# Shaping a minibinder for an iron-only hydrogenase system regulator

The binder covers a helix on the target, along with the neighbouring strand and loops. The target is a bacterial iron-only hydrogenase system regulator, and the binder has 86 residues. Nothing here is measured in a lab: structures are predicted, and each effect is called from a model's score for the interface.

Target: MTTTIIGVTLENRVETAVEFQKLITKFGCEIRTRIGLHPSREDICLNRGIVLLEVNGEAELLKEELSKQWEIQTMEFEL

Starting binder: GPKVIVILNPSPFSDDPVEAEVTIDKDGNAIVRVTVNGKEEVFIAKKPGDLEVKTLKTKKGTFTIIVARRKLRDGNIVIDVDVIKN

Folding the sequences together gives this model.
Amino acid sequence: MTTTIIGVTLENRVETAVEFQKLITKFGCEIRTRIGLHPSREDICLNRGIVLLEVNGEAELLKEELSKQWEIQTMEFEL
Amino acid sequence: GPKVIVILNPSPFSDDPVEAEVTIDKDGNAIVRVTVNGKEEVFIAKKPGDLEVKTLKTKKGTFTIIVARRKLRDGNIVIDVDVIKN
């Protein structure tokens, strides 16, 4: 089984949070874990954060949809 | 029966206390109580795909709260709660 970790870079804005939640609510049936990472540095006026999504199984549609709107990076593990 | 998983994503760069409590009623509705700085807002998520956005004004600021319900492939329910300080 392939486990995919998708890292998504998001602007720290309400509108972005709503659009992100809409997307994962629709496409996130394989998302078991969500972790928000917020760097400790204090240059917050232009803040972006990272969300890590744990996807067990098919990740390609979710990756495609996320990448239309946000910068993503992925890692794959065979377990 | 299916498990209910609550994922709470509090506002970054904020020490404001946030709590969420989820109860499933007889009809399968998720009653989601979100408390920010001691002030409560209530959401009802009836089915997978439901998403609701509310604004909550507190003495320490105004917050946007997003509550969404999704279903995992194994049948378990996930309630996502996002709290953003405006």
């Amino acid at each position: 089984m392939t486990t995919t970790i998708i890292g998504v870079t998001l602007e720290n804005r309400v509108e972005t949070a709503v659009e992100f939640q809409k997307l994962i609510t629709k496409f996130g049936c394989e998302i078991r874990t969500r972790i928000g990472l917020h760097p400790s540095r204090e240059d917050i006026c232009l803040n972006r954060g990272i969300v890590l999504l744990e996807v067990n199984g098919e990740a390609e549609l979710l990756k495609e949809e996320l990448s239309k709107q946000w910068e993503i990076q992925t890692m794959e593990f065979e377990l | 029966g299916p498990k209910v998983i609550v994922i709470l994503n509090p506002s970054p760069f904020s020490d404001d206390p946030v709590e969420a409590e989820v109860t499933i009623d007889k009809d399968g509705n998720a009653i989601v109580r979100v408390t920010v700085n001691g002030k409560e807002e209530v959401f009802i998520a009836k089915k997978p795909g439901d998403l609701e956005v509310k604004t909550l004004k507190t003495k320490k600021g105004t917050f946007t709260i997003i509550v969404a319900r999704r279903k995992l492939r194994d049948g378990n329910i996930v309630i996502d709660v996002d709290v953003i300080k405006n």

Each mutant is made from the incumbent, the best design so far, and compared with it.

## 1. D80K

Binder Asp80 hydrogen-bonds to target Gln21 and rests against it. What happens if its charge is reversed? D80K is predicted to diminish binding sharply, and no reliable pose emerges. A long, positive lysine probably cannot replace the short hydrogen-bond acceptor.

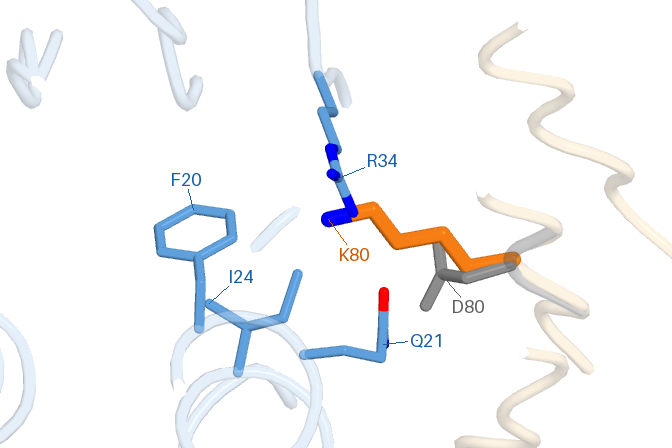
D80K (old side chain gray, new orange) overlaid on the earlier pose, with target Phe20, Gln21, Ile24 and Arg34 in blue. Only one of the repeated predictions is pictured each time, with dashes for its possible hydrogen bonds; only those that persist from model to model count as bonds in the text.

## 2. D74P

Can binder Asp74, a loop residue without steady target contact, become proline? The mutant is inferior by the score, and its placement is uncertain. Proline may restrict the loop that positions binder Arg73.

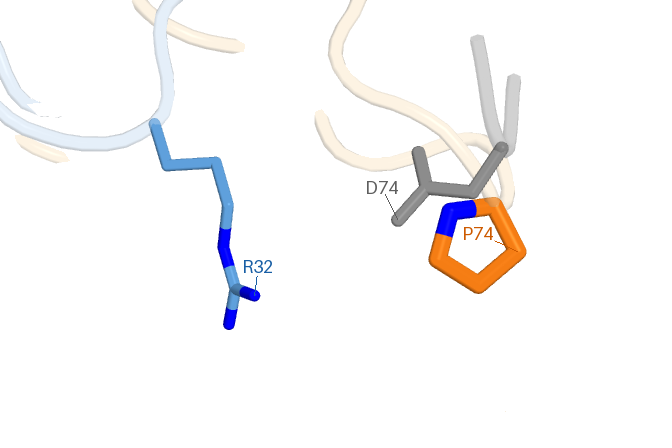
D74P near target Arg32.

## 3. R70H

Binder Arg70 lies against target Thr25 and Ile31, hydrogen-bonding to the backbone of Gly28 and Ile31. Can histidine stand in? R70H is predicted to be severely damaging, with no dependable pose. Histidine is probably too short to reach those backbone groups.

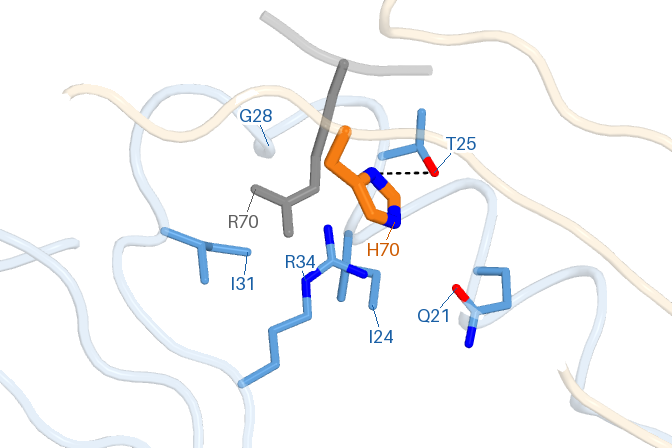
R70H with target Thr25, Gly28 and Ile31.

## 4. L51V

Binder Leu51 sits against target Gln21 and Lys22. What does shortening it to valine do? The mutation is predicted to be tolerated, without displacing the incumbent. Valine keeps Lys22 and trades Gln21 for Thr25, apparently an even exchange.

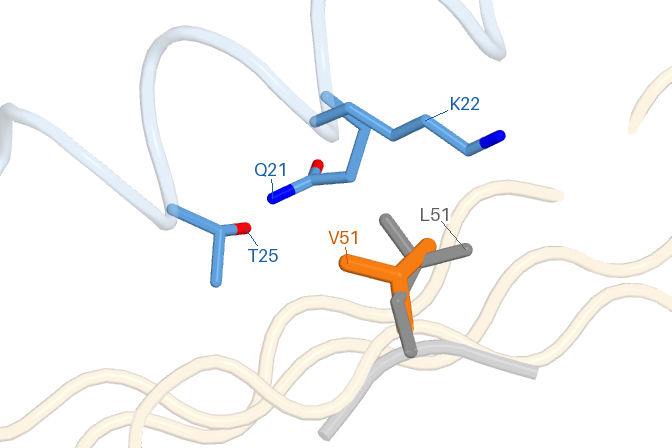
L51V beside target Gln21, Lys22 and Thr25.

## 5. N9F/D74L

Binder Asn9 touches target Arg34, while binder Asp74 has no steady partner. How do two hydrophobic replacements fare? Together they are predicted to diminish binding. Phe9 meets target Arg34 and Gly36, and Leu74 finds no partner. Binder Arg70 loses target Thr25, and binder Arg73 loses its packing on Glu30 and its backbone bond to Cys29, though it now leans on Cys29. Either mutation could be responsible.

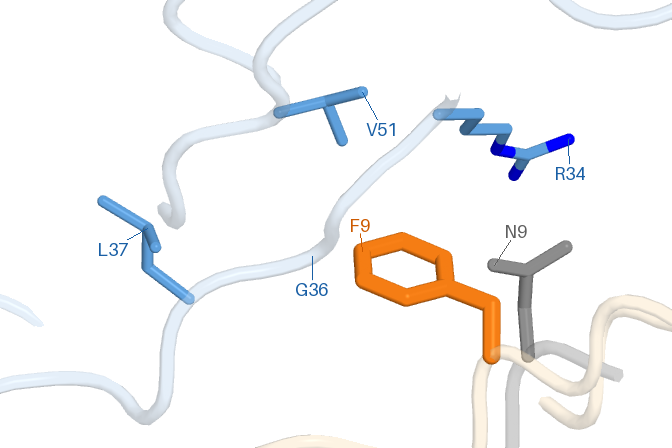
N9F near target Arg34 and Gly36.

## 6. L51Y

What if binder Leu51, against target Gln21 and Lys22, grows into tyrosine? By the score, L51Y is inferior. Tyrosine touches only Lys22, and binder Arg73 stops packing on target Glu30. Valine also gave up Gln21, so the likelier problem is a bulky ring that gains nothing in return.

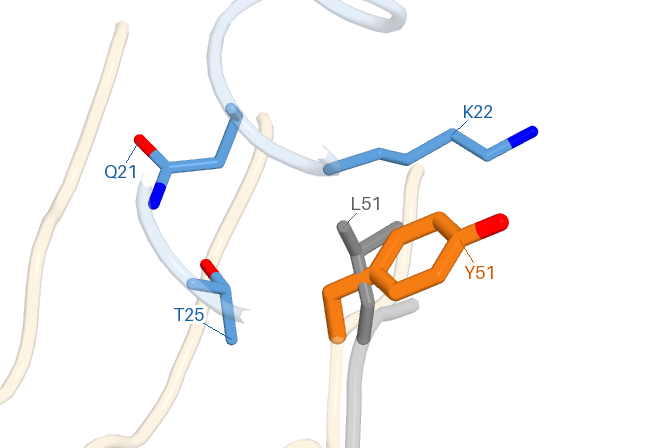
L51Y beside target Gln21, Lys22 and Thr25.

## 7. R70N/D82P

Binder Arg70 bonds to the target backbone at Gly28 and Ile31, and binder Asp82 forms a salt bridge with target Arg34. Can asparagine and proline take their places? The prediction is a steep fall in binding, with no trustworthy pose. Lost reach, lost charge and proline's disruption of a strand could each contribute.

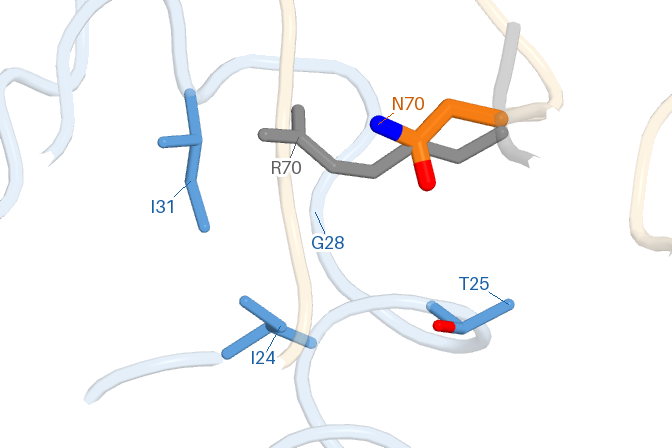
R70N overlaid on the earlier pose, near target Thr25, Gly28 and Ile31.

## 8. L72Y

Binder Leu72 only grazes target Gly28, Cys29, Ile31 and Arg32. What would tyrosine do here? L72Y is predicted to boost binding and becomes the incumbent. The ring settles against target Cys29, Glu30, Ile31 and Arg32. Filling this loosely occupied patch seems to outweigh binder Arg70 and Arg73 losing their packing on target Thr25 and Glu30, respectively.

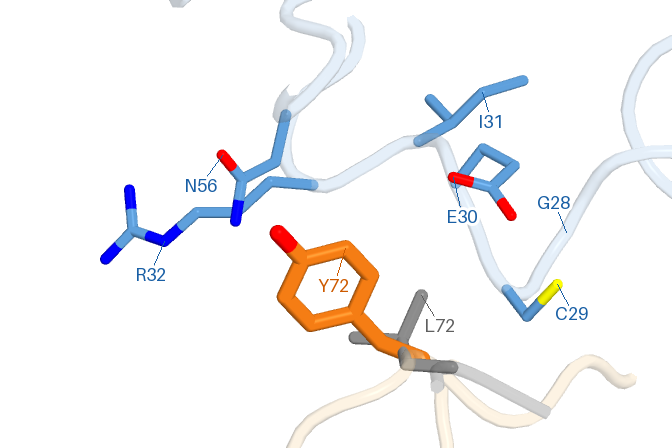
L72Y with target Cys29, Glu30, Ile31 and Arg32.

## 9. I7L

In this incumbent, binder Ile7 just brushes target Arg32 and Arg34. Does its isomer leucine behave differently? I7L is superior by the score and is carried forward. Leu7 contacts target Thr33 and Arg34, with a backbone hydrogen bond to Arg34. Binder Asn9 gains a bond to the target's Gly36 backbone, and binder Asp80 now touches Arg34. Moving the branch outward may let the strands sit closer.

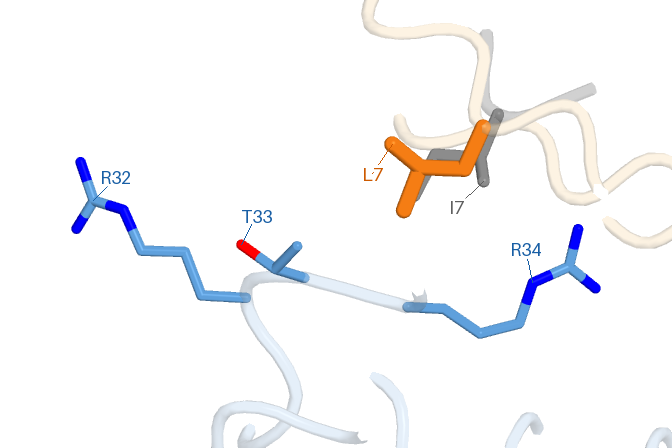
I7L beside target Arg32, Thr33 and Arg34.

## 10. N9H

Binder Asn9 now touches target Arg34 and bonds to the Gly36 backbone. Can histidine do the same? N9H is predicted to be damaging. His9 retains only Arg34, and binder Leu7 loses its target contacts, suggesting that the ring nudges the strand away.

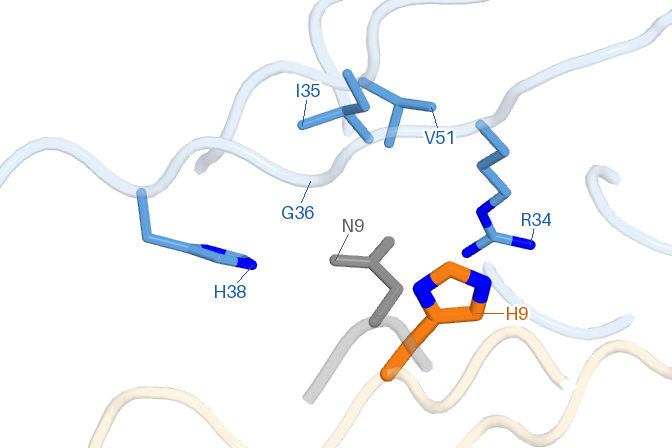
N9H near target Arg34, Gly36 and His38.

## 11. R73E

Binder Arg73 shares a backbone hydrogen bond with target Cys29, forms a salt bridge with Glu30 and touches Asn56. What follows from making it glutamate? Predicted binding drops greatly, and the pose becomes unreliable. Repulsion from the target's Glu30 is a plausible cause.

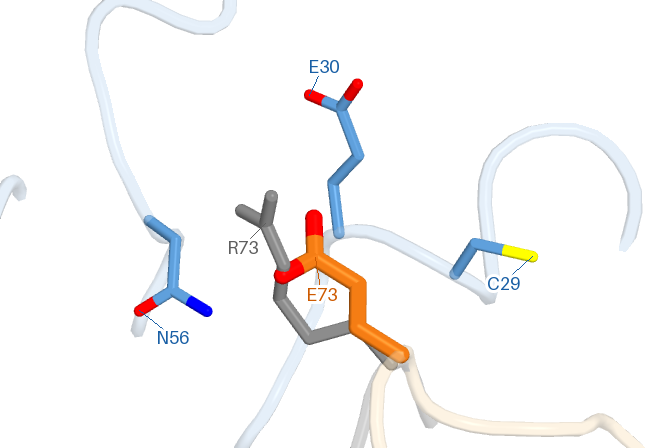
R73E with target Cys29, Glu30 and Asn56.

## 12. D80Q

Binder Asp80 bonds to target Gln21 and also touches Arg34. Will neutral, polar glutamine serve? D80Q is far inferior by the score, yielding no credible pose. Hydrogen-bonding ability alone seems insufficient, so length or charge probably matters too.

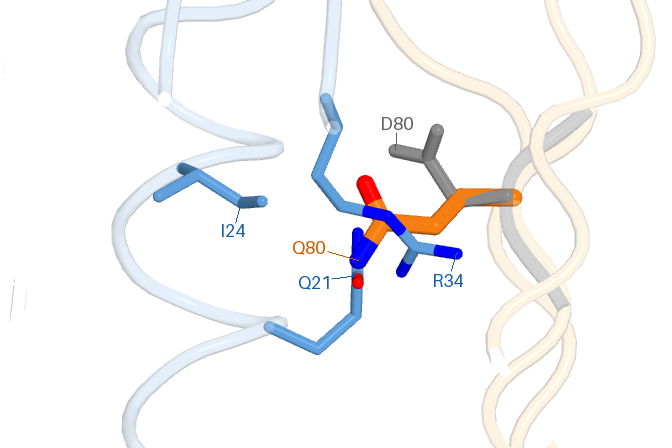
D80Q overlaid on the earlier pose, near target Gln21, Ile24 and Arg34.

## 13. N9D/G49V

Binder Asn9 contacts target Arg34 and Gly36, while binder Gly49 skims target Thr25. What do aspartate and valine bring? The pair is predicted to be advantageous, and both enter the incumbent. Asp9 forms salt bridges with target Arg13 and Arg34 and a hydrogen bond with His38, while Val49 still only skims Thr25. Binder Asp82 also pairs with Arg13, though binder Leu7 loses its backbone bond and binder Phe13 leaves target Asn12 and Asn47. Charge matching is an appealing explanation, but this mutant cannot divide the credit.

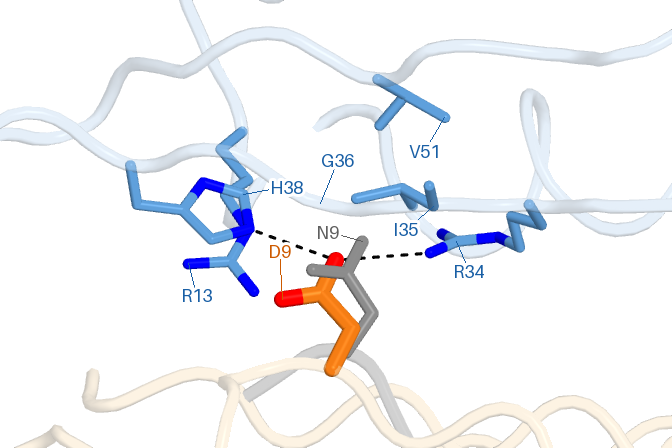
N9D among target Arg13, Arg34 and His38.

## 14. D9V

Binder Asp9 engages target Arg13, Arg34 and His38. What if it becomes valine while Val49 stays? D9V is predicted to diminish binding. Val9 lies against target Arg34 and Gly36, and binder Leu7 and Phe13 recover their lost contacts. However, both salt bridges at position 9 vanish, as does the one from binder Asp82 to Arg13. This supports a role for the carboxylate itself.

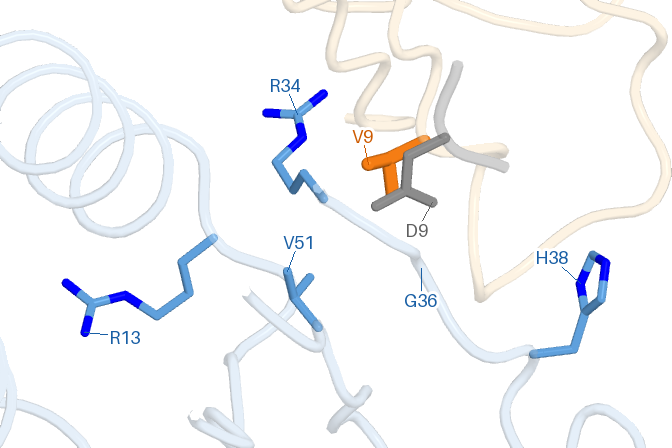
D9V near target Arg13, Arg34, Gly36 and His38.

## 15. D9H/F13N

Binder Asp9 bridges the two target arginines, while binder Phe13 has no steady contact. How do histidine and asparagine compare? The double mutant is predicted to be highly damaging. His9 hydrogen-bonds to target Arg34 without salt bridges, and Asn13 merely grazes target Asn12 and Leu46. Binder Asp80 also loses its bond to target Gln21. The missing charge probably matters, though F13N may share the blame.

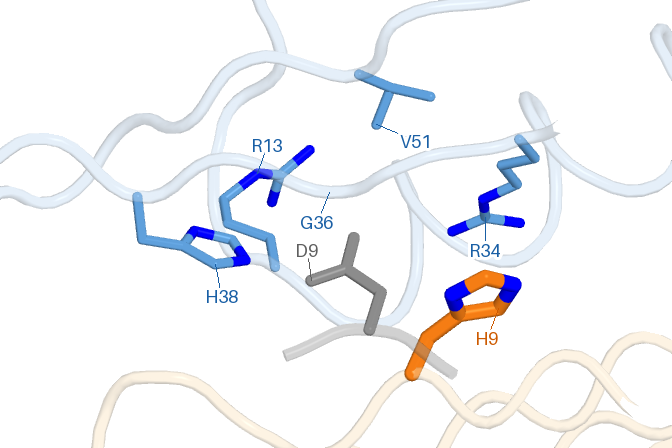
D9H with target Arg13, Arg34 and His38.

## 16. I66F

Binder Ile66 nestles against Ala17, Val18 and Gln21 on the target helix. What does phenylalanine do there? The score puts I66F far below the incumbent. The ring keeps Ala17 and Val18 but loses Gln21. Binder Val49 gains target Thr25, while binder Val53 and Asp80 lose packing, as though the extra bulk shifts the sheet against the helix.

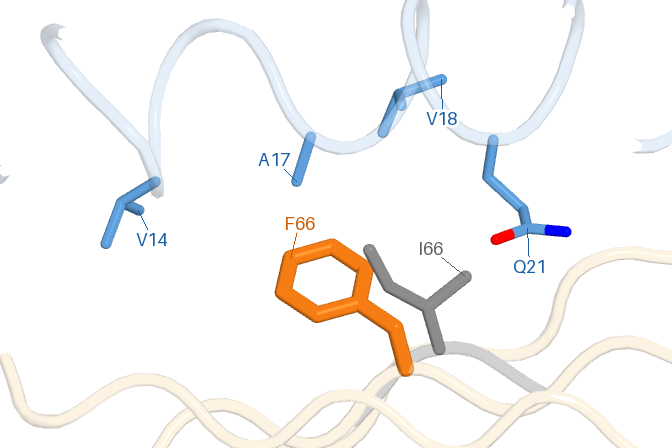
I66F beside target Ala17, Val18 and Gln21.

## 17. D80S

Can small, polar serine replace binder Asp80 against target Gln21 and Arg34? D80S is predicted to diminish binding drastically, leaving the pose unresolved. Lysine, glutamine and serine all lack a negative charge, which suggests that this site needs a carboxylate.

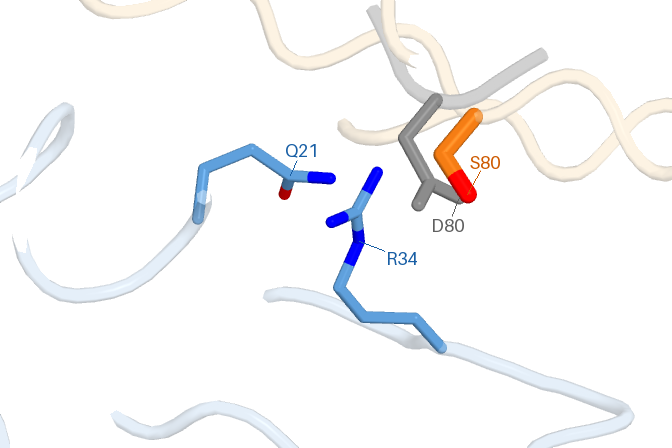
D80S near target Gln21 and Arg34.

## 18. D50S/A68L

Binder Asp50 hardly reaches target Thr25, and binder Ala68 touches target Gln21. What comes of serine and leucine, respectively? This mutant is much inferior by the score. Ser50 has no steady contact, and Leu68 meets target Ile24 and Thr25. Binder Asp80 parts from Gln21, and binder Val53 from target Val18. Crowding by leucine is plausible, but neither mutation is tested alone.

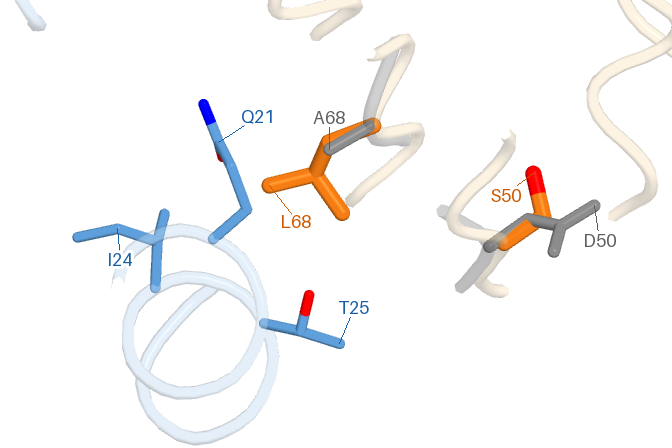
A68L and D50S near target Gln21, Ile24 and Thr25.

## 19. R73Q

Binder Arg73 now holds only its backbone bond to target Cys29. How does glutamine fare? R73Q is predicted to be tolerated, and the incumbent stays. Gln73 keeps that bond and adds one to target Asn56, while binder Tyr72 loses its own bond to Asn56 and binder Asp9 its packing on target His38. A positive charge seems dispensable here, so glutamate's earlier penalty probably reflects repulsion.

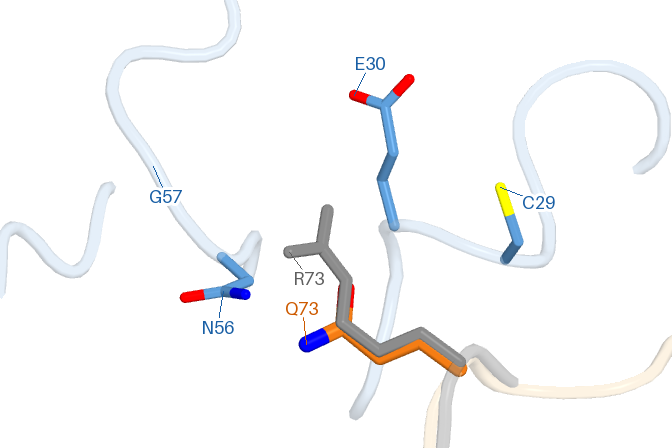
R73Q with target Cys29, Glu30 and Asn56.

## What this target wants

The best design is the mutant from trial 13, carrying I7L/N9D/G49V/L72Y. It is far superior to the start by the score, with a confidently predicted interface.

Final binder: GPKVIVLLDPSPFSDDPVEAEVTIDKDGNAIVRVTVNGKEEVFIAKKPVDLEVKTLKTKKGTFTIIVARRKYRDGNIVIDVDVIKN

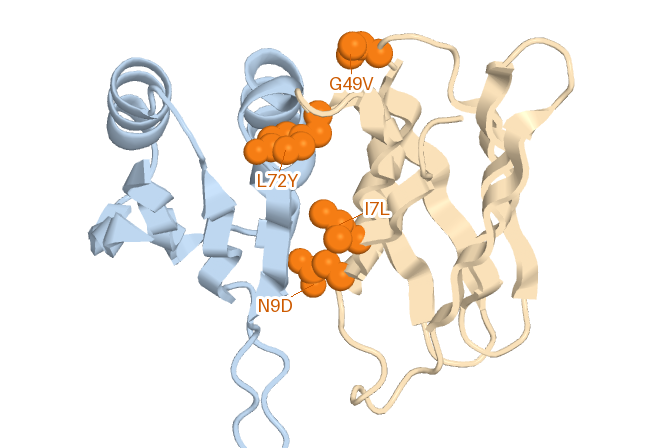
The final complex, with the target pale blue, the binder pale orange and the changed side chains as orange spheres.

The predictions favor aspartates at binder positions 9 and 82, facing target Arg13 and Arg34, and another at 80, bonded to target Gln21. Against the target helix they favor compact aliphatic side chains: leucine or valine at 51, isoleucine at 66 and probably alanine at 68. Leucine at 7 suits the target strand. Where the helix ends, arginine at 70 reaches the target backbone, and tyrosine at 72 covers target Cys29 through Arg32. Position 73 accepts arginine or glutamine.

The predictions argue against aromatic rings at 9, 51 and 66, a shorter side chain at 70, glutamate at 73, proline at 74, and giving up the carboxylate at 9 or 80.